Client: The target is the large ribosomal subunit protein eL31 from Sulfolobaceae, and the binder is a 68-residue minibinder.

Target sequence: MKEKDNFEMVINFKRAFMGRRNQRTKRAIKMIRNIVQRHFGAEKVIIDPLLAKSITYNGRDKIVRKVRVAVKKIGEKTYLVRLALKSE

Starting binder: HEAERRRLVRRFTRLSLKELIAFHDDFERDFQRLKNSGRPLSRAELEQHQVTNVAFVEAIRILVARQQ

Modelled complex:
């Protein structure tokens, strides 16, 4: 409750699969950015490169269907997005 | 790559968090312009960009933790 600067959410990449195959990773990253901007009112969204790597499955053309991310407010309207640890 | 990453993190953590975030924005914008220039980037250029971005995120996490 008192730490409202760290949130988790699941992002479904269904829409990222609907275009050209070699653009799937770019679309997935754009989806993450857009969702965080819309959901949190973010002006700047920093995507952890390790998150970007984790959504790519066995090559650039294959992505996971969904991902759990951790979103942390690091400044005014600025958010860092990282791969969330799986819940136990 | 580890030595370069640690060197960059050390340099980045000397900045304020606001300065580092602003620099990261300019860095990404400059890299996007380079990609759009039509000149293919070398493997070394791509690797340096990746290492720099990993260092940015690590430095951001360090600076945020210091503020708590």

Where do the two meet?

Consultant: The site combines target strands, carrying K44, I46, K72, I74, T78, L80 and R82, with loop residue D48 and the helix containing P49. It mixes hydrophobic side chains with long, positively charged ones. The binder presents I21, H24 and D25 from helix 2, and V54, V57, I60, R61 and V64 from helix 3.

All structures and outcomes here are computed, not measured, with each effect coming from a comparison of predicted interfaces. Each step makes swaps in the template, the best design so far.

Client: What does T13V/R61M do?

Consultant: It ranks better and becomes the template. Binder R61 lay against the target's R82, putting two positive charges together. Neutral methionine keeps that contact and adds target K72 and L80, plausibly trading repulsion for packing. Binder N53 also takes over from V57 against target P49. Position 13, in helix 1, has no lasting contact either way, though this step cannot separate the two swaps.

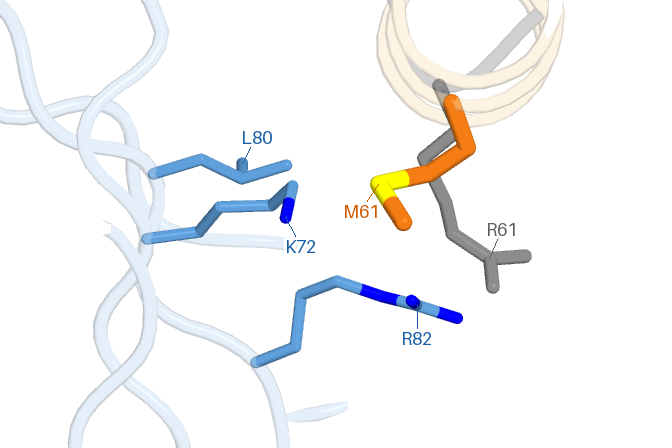
R61M beside target K72, L80 and R82, with the old side chain gray, the new one orange and target residues blue. Here and below, any dashes link polar atoms that lie close in one sampled model; the text goes by what most predictions agree on, which may be fewer bonds.

Client: And N53F/V57Y, both in helix 3?

Consultant: That ranks far worse. N53 rested on target P49, and V57 on target D48 and L80, but now the binder cannot be placed reliably. Two aromatic rings may be too bulky here, although neither can be blamed alone.

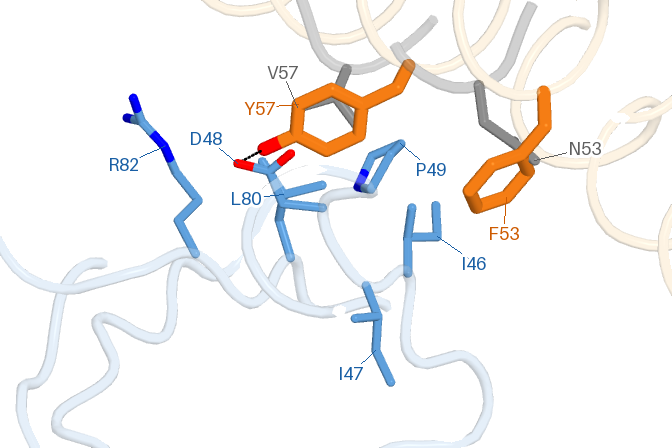
N53F/V57Y with target I46, I47, D48, P49, L80 and R82.

Client: How about H24L, in helix 2?

Consultant: The modelled interaction gets much weaker. Histidine both hydrogen-bonds to target K44 and lies against target I46 in the template, while the leucine variant has no dependable pose. Leucine is neither flat nor polar, so the loss may reflect shape as well as hydrogen bonding.

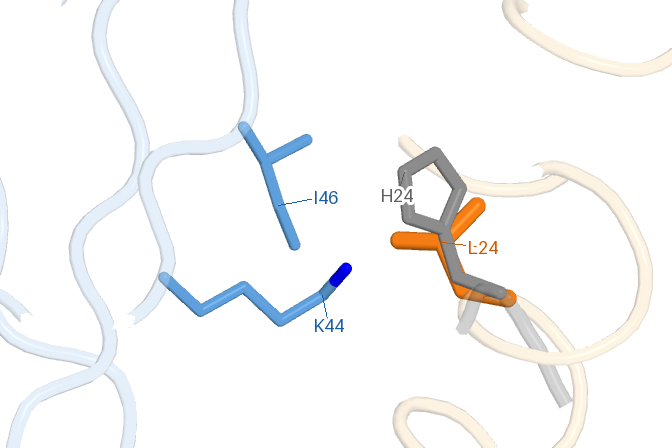
H24L near target K44 and I46, with the variant laid onto the earlier design's pose.

Client: What happens with E28M/A59G?

Consultant: It ranks far worse, and its placement on the target is uncertain. E28, in helix 2, formed a salt bridge with target K44, which methionine cannot do. A59 had no persistent contact, but glycine's flexibility could destabilize helix 3. Either swap might be responsible.

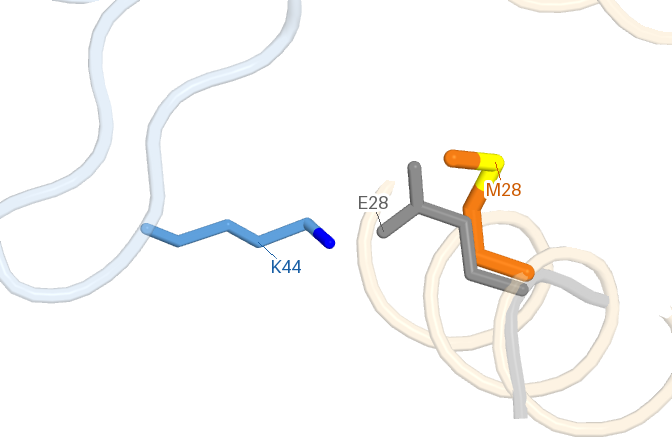
E28M near target K44, with the variant laid onto the earlier design's pose.

Client: What about I21F, in helix 2?

Consultant: The result is a much weaker modelled interaction. Isoleucine nestled among target K44, I74 and T78. Phenylalanine keeps the latter two but exchanges K44 for I46. Meanwhile binder H24 loses both its contacts, and binder D25 stops packing against K44. The larger ring seems to displace its neighbours.

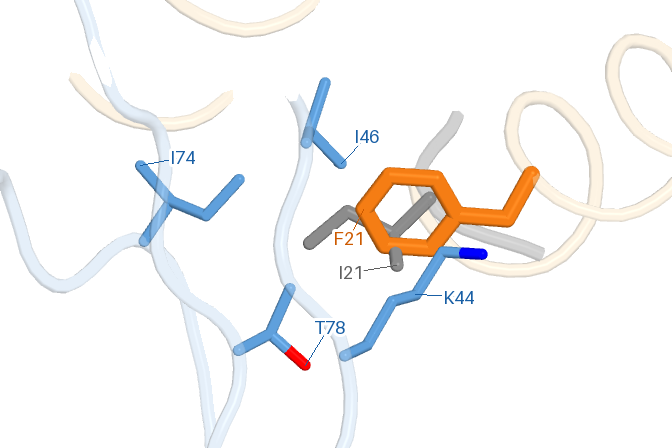
I21F among target K44, I46, I74 and T78.

Client: How does V57K fare, in helix 3?

Consultant: It ranks worse. Valine sat against target D48 and L80, whereas lysine meets target P49 and the binder shifts. Binder I60, M61 and V64 gain contacts, but N53 and V54 leave target P49, and H24 leaves target I46. No salt bridge to D48 appears, and a compact hydrophobic residue probably fits this spot better.

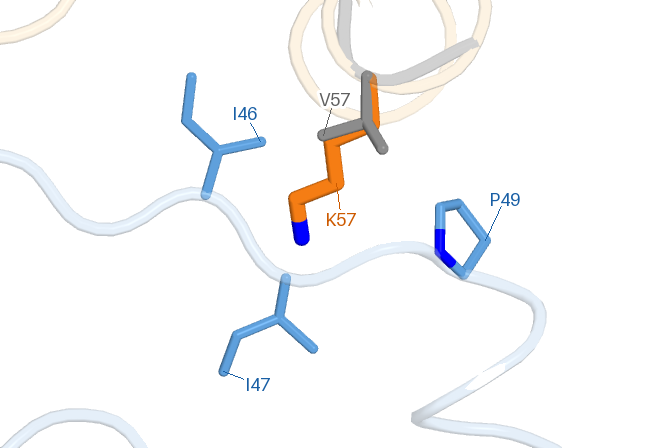
V57K with target I46, I47 and P49, with the old binder laid onto the new pose.

Client: And N53Y/F56D, in the same helix?

Consultant: The modelled interaction gets weaker. Tyrosine keeps the contact with target P49 and adds a hydrogen bond to the backbone of target I47. However, aspartate gives up F56's packing against target I46, and binder V57 moves from target D48 and L80 to I46 and P49. Losing the hydrophobic ring may outweigh the new bond.

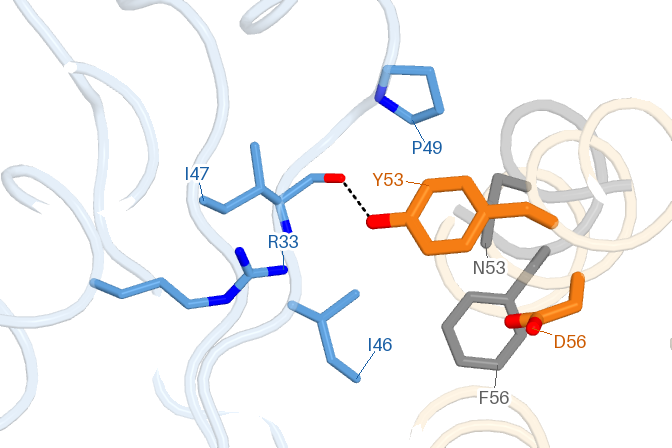
N53Y/F56D with target R33, I46, I47 and P49.

Client: What comes of L17F/H24Q, in helix 2?

Consultant: This pair ranks far worse. Phenylalanine settles against target I74, which L17 only grazed, but binder I21 loses its own contact there. Glutamine merely brushes target K44, replacing neither histidine's hydrogen bond nor its contact with target I46, and binder D25 stops packing against K44. This fits the earlier result for H24L, though L17F may contribute.

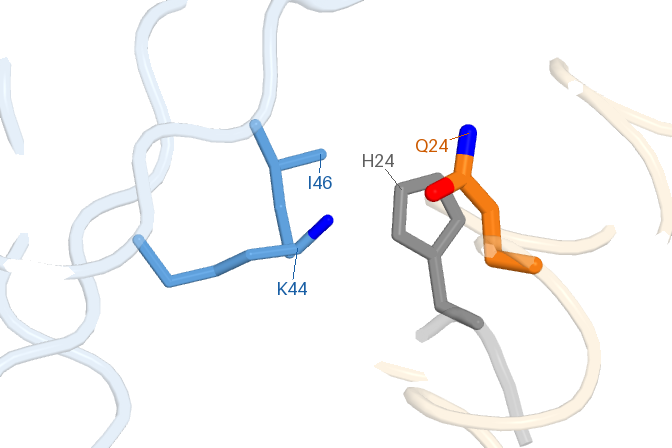
H24Q beside target K44 and I46.

Client: What about L17A/D25Y?

Consultant: It ranks far worse than the template, with no trustworthy pose. L17 had only a glancing contact with target I74, whereas D25 both packed against target K44 and formed a salt bridge with it. Losing that charge pair is the likelier cause, but the swaps are not tested separately.

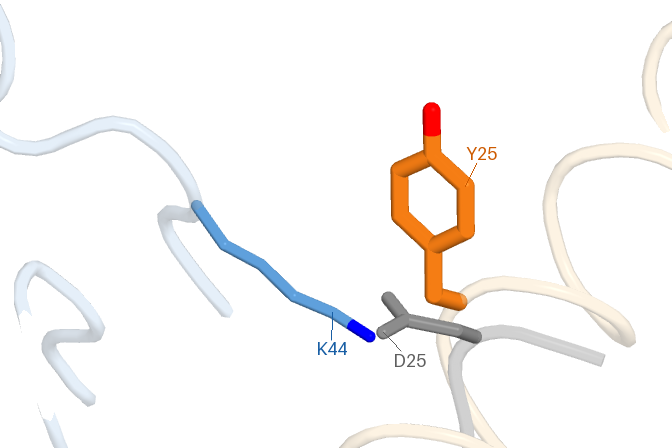
D25Y beside target K44.

Client: What does Q50F do, in helix 3?

Consultant: The modelled interaction gets stronger, so the template now carries T13V/Q50F/R61M. Glutamine had no stable contact, while phenylalanine lies against P49 and K53 in the target's helix. A proline ring and a lysine's hydrocarbon stem both suit an aromatic face, which probably explains the gain. It comes despite binder H24 losing its hydrogen bond to target K44.

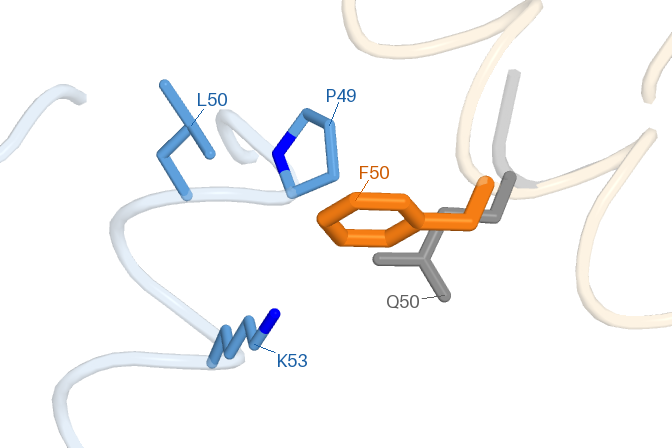
Q50F with target P49, L50 and K53.

Client: And N53W/M61Y?

Consultant: That ranks worse. Where asparagine touched only target P49, tryptophan also reaches target I47, D48 and A52 and hydrogen-bonds to the I47 backbone. Tyrosine keeps methionine's contacts with target L80 and R82 but loses K72, and binder D25 no longer packs against target K44. The added bulk may disturb the overall fit, so more contacts need not mean a better design.

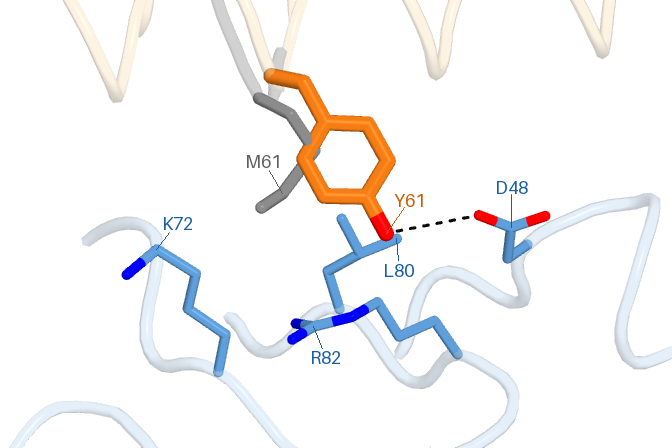
M61Y with target D48, K72, L80 and R82.

Client: What if M61R alone restores the starting residue?

Consultant: The modelled interaction weakens. Arginine loses methionine's contacts with target K72 and L80 and again puts a positive charge beside target R82. This isolates position 61 and shows that methionine is favored over arginine in this template.

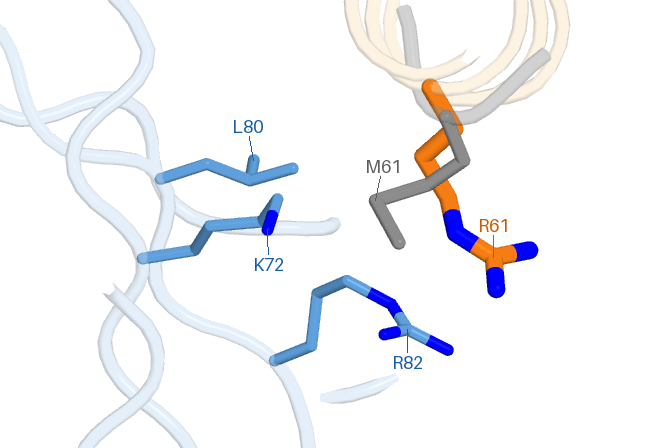
M61R beside target K72, L80 and R82.

Client: How about L15M/M61R?

Consultant: The ranking is essentially unchanged, and the template stays. Arginine again touches only target R82. Binder position 15, in a loop, makes no regular contact with either side chain. Compared with M61R alone, L15M appears to offset the loss, but the contacts do not say how.

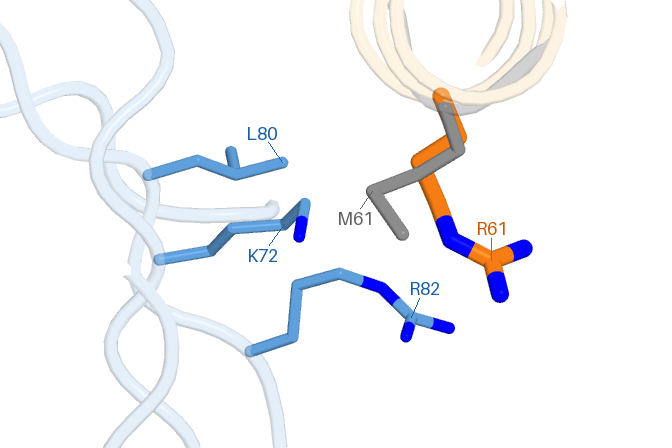
M61R, from L15M/M61R, with target K72, L80 and R82.

Client: And F23K/M61R?

Consultant: This ranks better, and both swaps enter the template. Arginine still sits near the like charge of target R82 and lacks the K72 contact, but here it reaches target L80. Since M61R alone ranked worse, the gain points to F23K. Neither side chain at that helix 2 position steadily touches the target, so any benefit is presumably indirect.

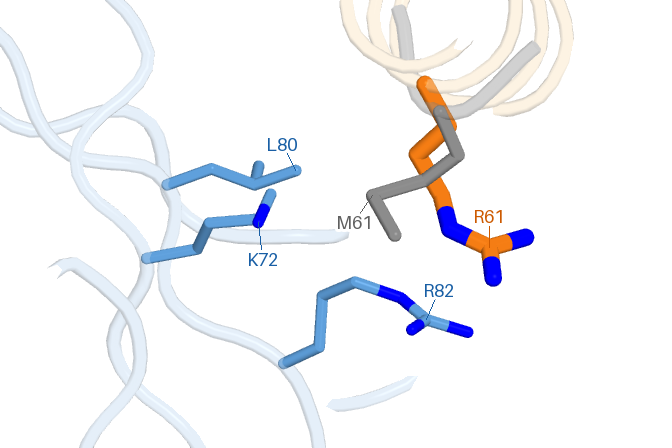
M61R, from F23K/M61R, with target K72, L80 and R82.

Client: What happens with E28D/R61P?

Consultant: The modelled interaction gets weaker. E28 only skims target K44 in this template, while aspartate forms a salt bridge with it, and binder H24 regains its hydrogen bond. But proline loses arginine's contact with target L80 and scarcely reaches R82. Proline also tends to break helices, so the cost in helix 3 probably exceeds the gains in helix 2.

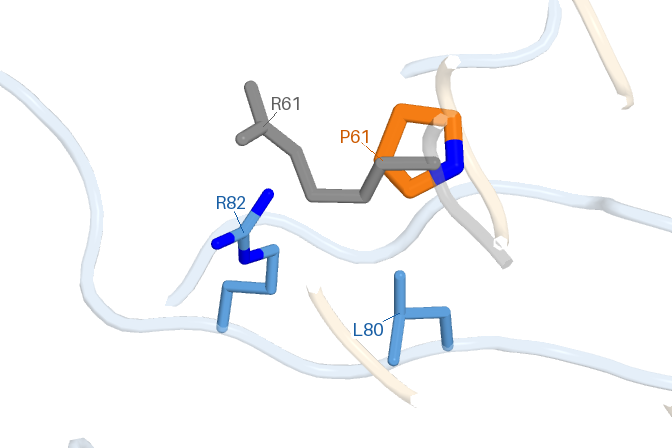
R61P beside target L80 and R82.

Client: How does I21T/R61D fare?

Consultant: It ranks far worse. Aspartate turns the like-charge pairing with target R82 into a salt bridge, but gives up packing against L80 and R82. The smaller, polar threonine keeps target K44 while losing I74 and T78, and binder V54 leaves target L50. A complementary charge apparently cannot repay so much lost packing.

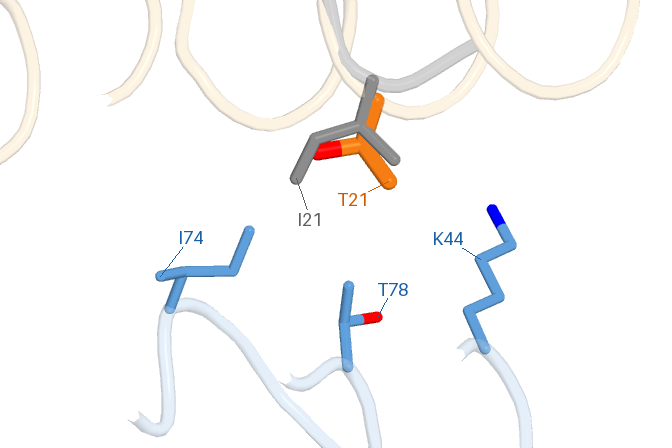
I21T with target K44, I74 and T78.

Client: Which design is best overall?

Consultant: The one carrying T13V/F23K/Q50F, with position 61 back to arginine. It ranks far better than the start, and its interface is predicted with confidence.

Final binder: HEAERRRLVRRFVRLSLKELIAKHDDFERDFQRLKNSGRPLSRAELEQHFVTNVAFVEAIRILVARQQ

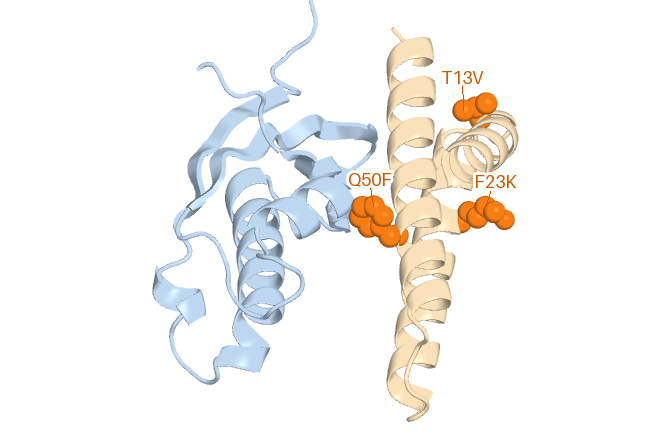
The final complex, with the target pale blue, the binder pale orange and side chains that differ from the start as orange spheres.

Client: So what does this target want from a binder?

Consultant: On binder helix 2, the predictions favor isoleucine at 21 against target K44, I74 and T78, histidine at 24 against target I46, and an acidic residue at 25 paired with K44. On helix 3, they favor an aromatic ring at 50 over target P49, L50 and K53. Compact hydrophobic residues complete that face: V54 on target P49 and L50, V57 on target D48 and L80, and I60 and V64 on target I74.

Binder position 61 seems to suit a long, flexible side chain that reaches target L80 and R82: methionine, or arginine when lysine occupies position 23.

The predictions disfavor phenylalanine at 21, leucine at 24 and lysine at 57. Less certainly, because those swaps came in pairs, they also argue against bulky rings at 53 and 57, a small polar residue at 21, losing F56 or the acids facing target K44, and glycine or proline within helix 3.